Nanobody substitutions against a Bacillota flagellar brake protein

Target, the flagellar brake protein from a Bacillota bacterium: MQLPSFETDGRIQVRSVRTNDSPRFATKIEGQADSGYWIYAPYTDDYRSMIRVQDELEVSMLWKGAVYFFAATVIGERHDRVTLLLISDPVFLRREQRRGFVRVPVLLDAEIAHNPLPRDASAEEWTTVATADISGGGVGLFIWNDDVPVWLAMGRRIWVALPIGEGGSSVRVMGEVVRLEKPEAGPANGVSVGVGFVEISERERARIIRFVFERQRELIRKSATSE

Starting nanobody (VHH): QVQLVESGGGLVQAGGSLRLSCAASESTAGMIGVGWFRQAPGPEREFVATIFGALGRLYYRNSVKGRFTISRDNAKNTVYLQMNNMKPEDTAVYYCAAVGPGGPRGPKELYYWGQGTQVTVSS

The site consisted mainly of strands, with target L107, A130, A132, F142 and W144 offering nonpolar surface alongside acidic D109 and D147 and a loop around P187. In the starting binder, CDR2 residue F52 lay against target A130 and F142 to W144. Framework F47 and T50 also met target W144, while framework F37 and W113 met target P187.

Residues are numbered sequentially along each chain, not by an antibody scheme. All structures and outcomes here were predicted rather than measured, and real binding may differ. Each mutant was made from, and compared with, the best design so far, called the reference.

With I32L/G53N in place, predicted binding was far weaker than for the starting design. In CDR1, I32 had rested against target A132 and F142, while G53 in CDR2 had grazed target L107, D109 and A130. The mutant could not be placed reliably on the target. Asparagine may have lacked room where glycine sat, but neither substitution was tested alone.

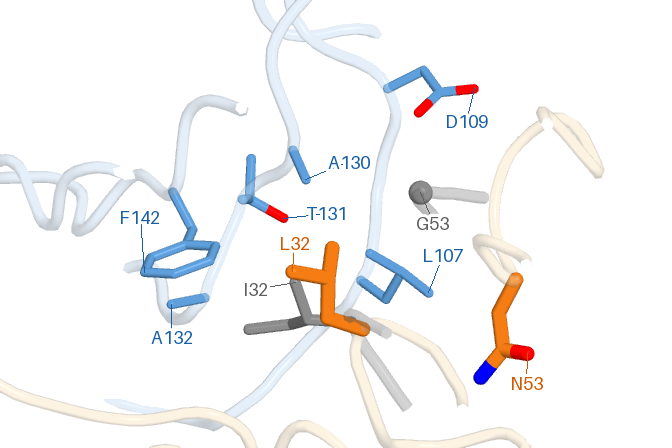
I32L/G53N overlaid on the reference pose, with old side chains gray, new ones orange and target residues, including L107, D109 and F142, blue. In every panel, a dashed line is a polar contact in that particular model; some don't hold up in repeat predictions, and the text doesn't count them.

In the predictions, L55G appeared to boost binding. The CDR2 leucine had leaned on target D109 and made a backbone hydrogen bond to it, and glycine kept only the bond. Removing a nonpolar group from beside a carboxylate, or freeing the backbone, may have helped. This mutant became the reference.

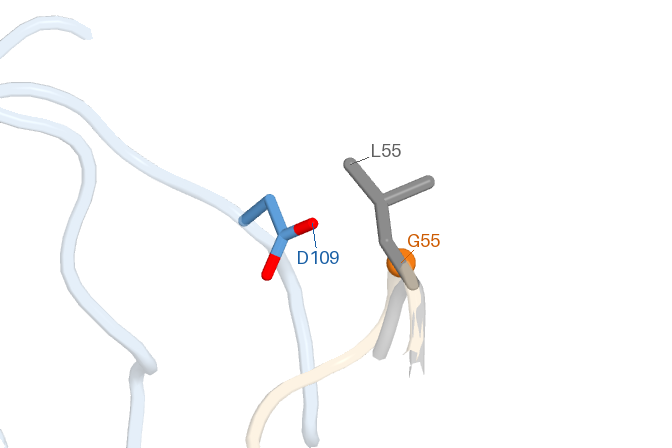
L55G beside target D109.

Following R57Y/G102V, the modelled complex showed severely impaired binding. R57 in CDR2 had touched target T128 and formed a salt bridge with D147, while G102 in CDR3 had shared a backbone hydrogen bond with target A132. No dependable pose emerged. Tyrosine could not supply the charge, and valine may have distorted the loop, so either could have been responsible.

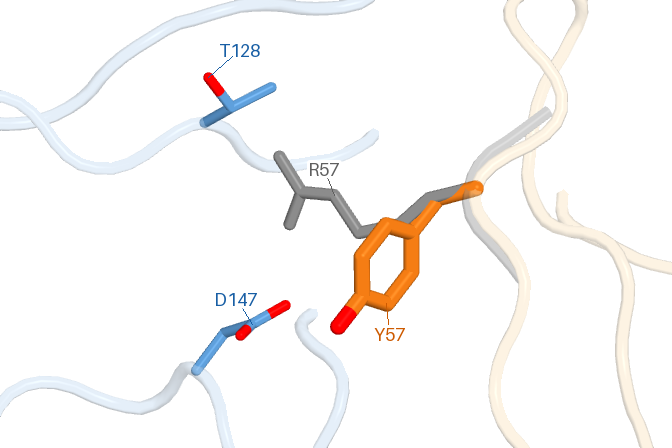
R57Y overlaid on the reference pose, near target T128 and D147.

Computationally, the binder carrying I32F/G103S bound less favorably than the reference. F32 met target A132 and F142 as isoleucine had, and CDR3 position 103 lost its faint contact with target A132. Elsewhere, binder A54, A97 and W113 lost contact with target L107, P187 and G186, respectively. The larger ring may have shifted the binder, although the serine could also have contributed.

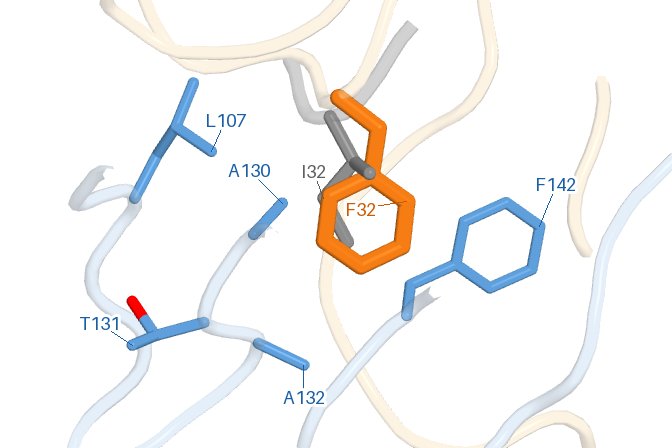
I32F among target L107, A130, T131, A132 and F142.

The G53K/Y59V change seemed to hurt predicted binding badly and left the pose uncertain. In CDR2, Y59 had lain against target W144 and hydrogen-bonded to D147, using a ring and hydroxyl that valine lacks. Lysine added a long chain where binder G53 had skimmed target L107, D109 and A130. Both G53 replacements thus fared poorly, though always with a second substitution.

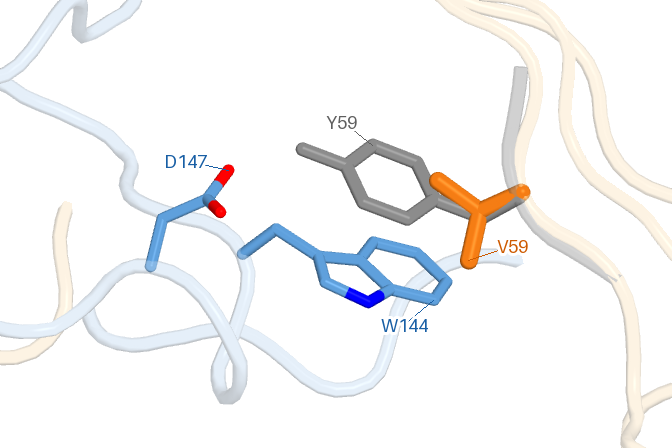
Y59V overlaid on the reference pose, near target W144 and D147.

With A54I/A97I in place, computed binding was much weaker than for the reference. A54 in CDR2 had nestled against target L107, L108 and D109, with a backbone hydrogen bond to D109, and A97 in CDR3 had met target P187. The mutant had no trustworthy placement. Branched isoleucine may have been too bulky at either position.

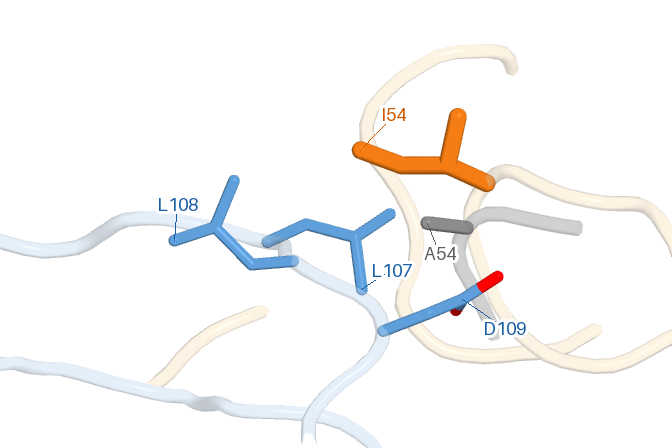
A54I beside target L107, L108 and D109.

As modelled, A54V/Y111W appeared to compromise binding severely, and its new contacts could not be established. The substitutions enlarged both A54, beside target L107 to D109, and Y111 in CDR3, which had lain along target A185, G186 and P187. The result again suggested limited space at binder position 54, but tryptophan could equally have crowded the target loop.

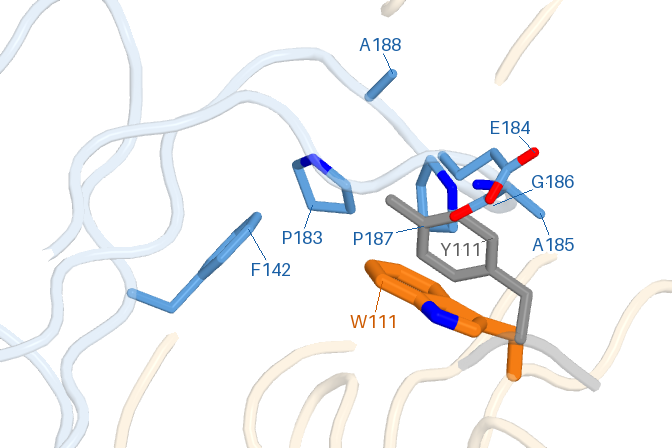
Y111W with target F142 and the stretch from P183 to A188.

Following P101R, the predicted complex showed impaired binding. The CDR3 proline had touched target P105, and arginine reached V106 as well. Binder P104 also gained contact with target R103 and a backbone hydrogen bond to target R179. However, the new arginine sat close to target R215, and repulsion between the positive charges plausibly outweighed these gains.

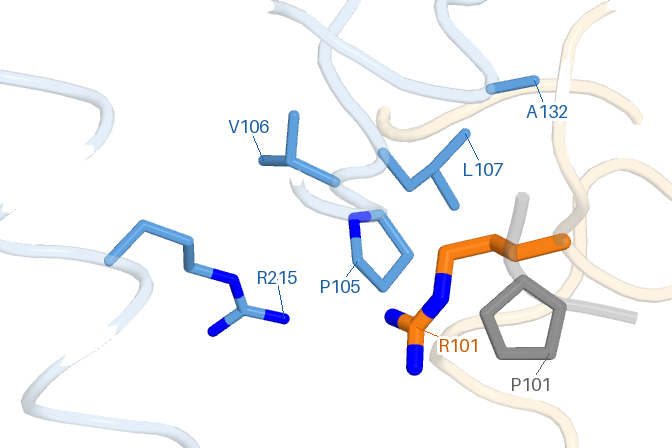
P101R with target P105, V106, L107, A132 and R215.

Computationally, the I32M/G35Y mutant bound far less favorably than the reference and had no well-defined pose. Both positions lay in CDR1, where I32 had contacted target A132 and F142 and G35 had made no lasting target contact. Tyrosine may have disturbed the nanobody's own packing, but its effect could not be separated from that of the flexible methionine.

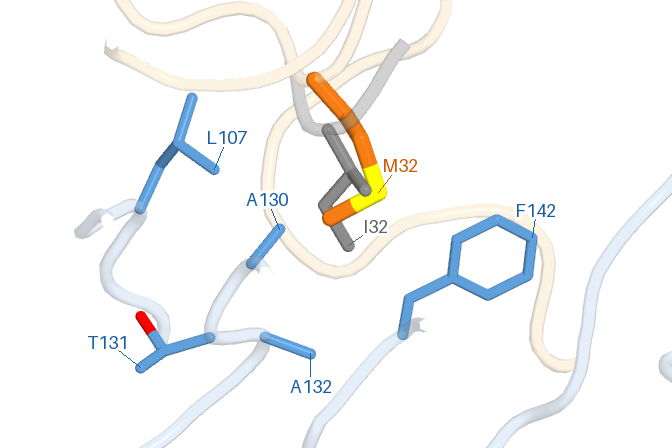
I32M among target L107, A130, T131, A132 and F142.

The A29I/A98V change seemed to hurt modelled binding greatly. A29 in CDR1 had only brushed target L107, as A98 in CDR3 had target P187, and the mutant could not be positioned with confidence. Such light contacts did not explain the loss, though added bulk may have altered the loops.

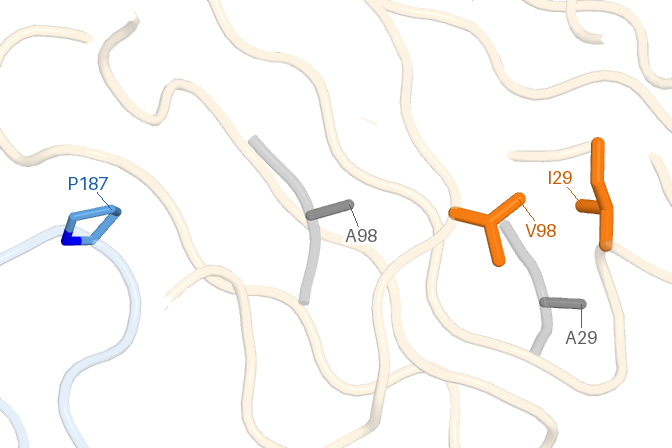
A29I/A98V with target P187.

With P101L/P104V in place, predicted binding was stronger than for the reference. In CDR3, P101 had reached only target P105, whereas leucine spread across P105, V106, L107 and A132. Binder position 104 merely traded a glancing contact with target S192 for one with target R103. Covering this nonpolar patch without arginine's charge was the likelier source of the gain, although leucine was not tested alone. The mutant, which retained L55G, became the reference.

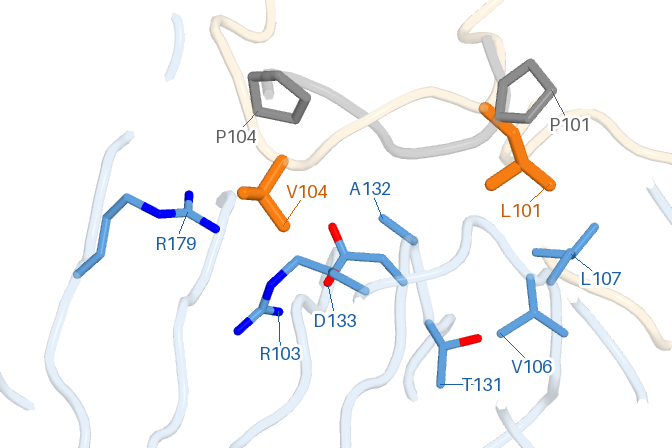
P101L/P104V with target residues including R103, V106, L107 and A132.

In the predictions, G33I appeared to weaken binding drastically, leaving no reliable pose. G33 in CDR1 had made no consistent target contact, so lost contacts offered no explanation. Glycine may have been needed for the loop's shape or to leave room for its neighbors.

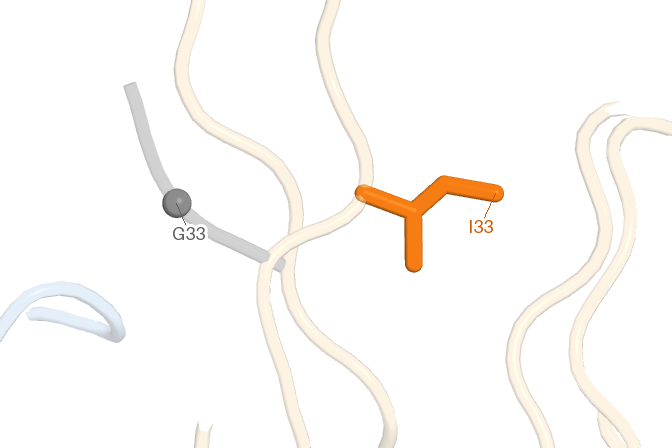
G33I overlaid on the reference pose, with no target residue near enough to draw.

Following V99A, the modelled complex showed essentially unchanged binding. The CDR3 valine had contacted target F142, P187 and A188, of which alanine kept only P187. Binder Y111 lost contact with target P183, but binder R57 and Y111 gained hydrogen bonds to the backbones of target T128 and E184, respectively, which may have compensated. The reference was kept.

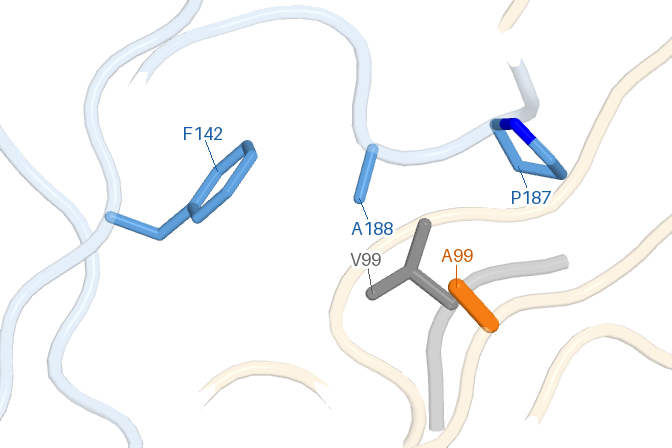
V99A with target F142, P187 and A188.

Computationally, the binder carrying V99L bound comparably to the reference. Leucine kept target F142 but gave up P187 and A188, and binder Y111 again lost target P183. Meanwhile, binder V104 gained contact with target A132 and F142 and a backbone hydrogen bond to target S192. Position 99 seemed to tolerate smaller and larger aliphatic side chains as contacts shifted around it. Valine stayed.

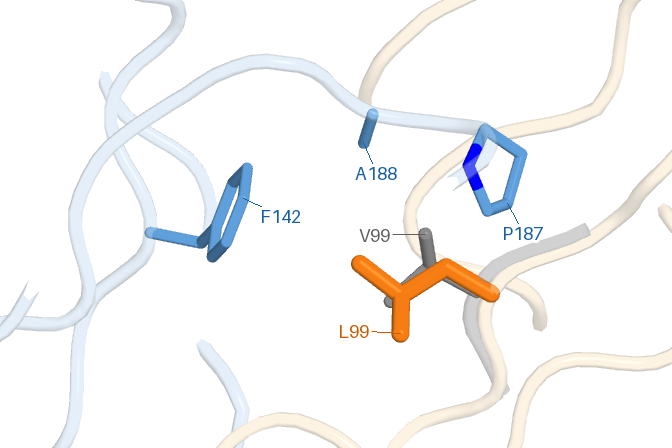
V99L with target F142, P187 and A188.

The V104G change seemed to make little difference to predicted binding and was not carried forward. Valine had only grazed target R103, and glycine instead made a backbone hydrogen bond to target D133. The valine side chain therefore looked dispensable, though the earlier removal of proline here might still have mattered.

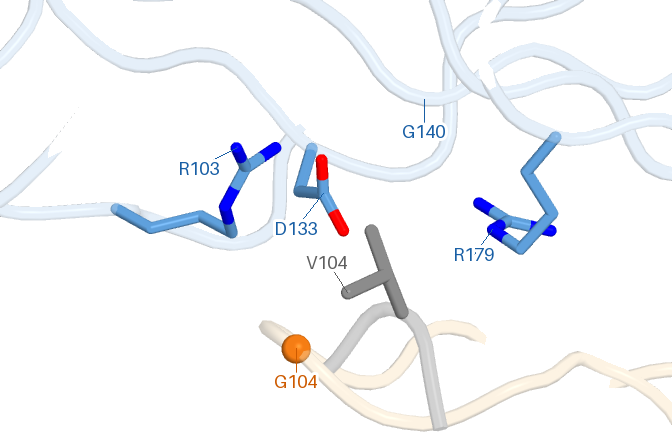
V104G with target R103, D133, G140 and R179.

With G30N/L101P in place, computed binding was weaker than for the reference. N30 in CDR1 brushed target L107 just as glycine had. Restoring proline reduced leucine's coverage of target P105, V106, L107 and A132 to a faint touch on P105, and binder R105 came near the like-charged target R103. This supported a role for L101, without excluding a cost from the asparagine.

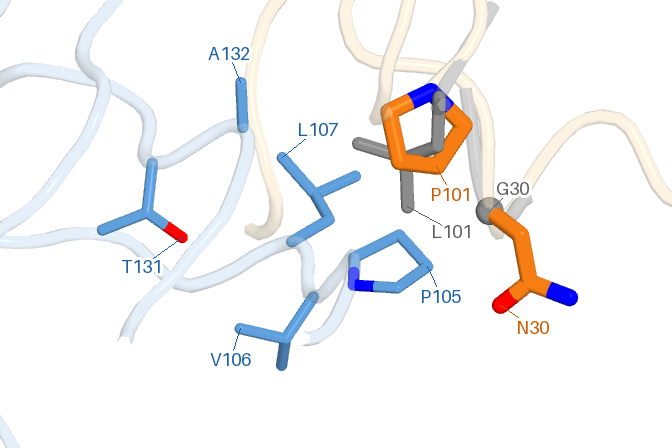
G30N/L101P with target P105, V106, L107, T131 and A132.

The best design overall carried L55G/P101L/P104V and was predicted to bind far better than the starting nanobody: QVQLVESGGGLVQAGGSLRLSCAASESTAGMIGVGWFRQAPGPEREFVATIFGAGGRLYYRNSVKGRFTISRDNAKNTVYLQMNNMKPEDTAVYYCAAVGLGGVRGPKELYYWGQGTQVTVSS

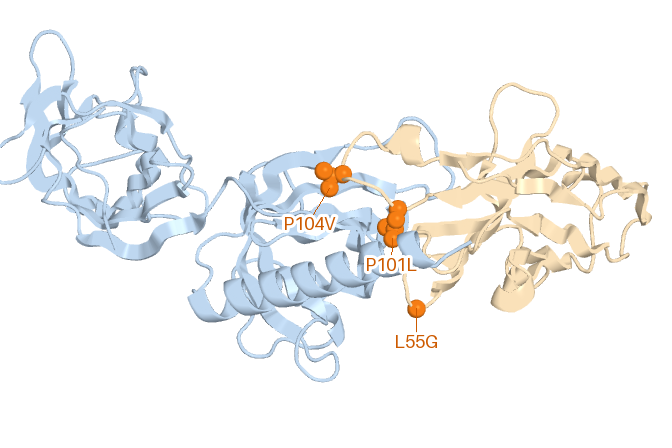
The final complex, with the target pale blue, the binder pale orange and side chains that differ from the start as orange spheres.

Against this target, the predictions favored broad nonpolar coverage supported by a few polar bonds. Aromatic binder F47, F52 and Y59, together with T50, gathered around target W144, while binder I32, F52 and V99 covered target F142. Binder F37, Y111 and W113 supplied rings for the target P187 loop, beside a small A97. Target D147 was matched by the positive charge of binder R57 and the hydroxyl of Y59, and target D109 by the backbone of binder positions 54 and 55. Most of these roles were inferred from contacts rather than isolated by substitution.

The gains came with glycine at binder position 55 and an uncharged, hydrophobic leucine at 101, while 99 accepted alanine, valine or leucine and 104 accepted valine or glycine. The predictions disfavored a positive charge at 101, near target R215, and a bulky replacement for binder G33. Less certainly, because the evidence came from paired substitutions, they favored keeping binder I32, R57, Y59 and Y111 and avoiding extra bulk at small residues, particularly G53 and A54.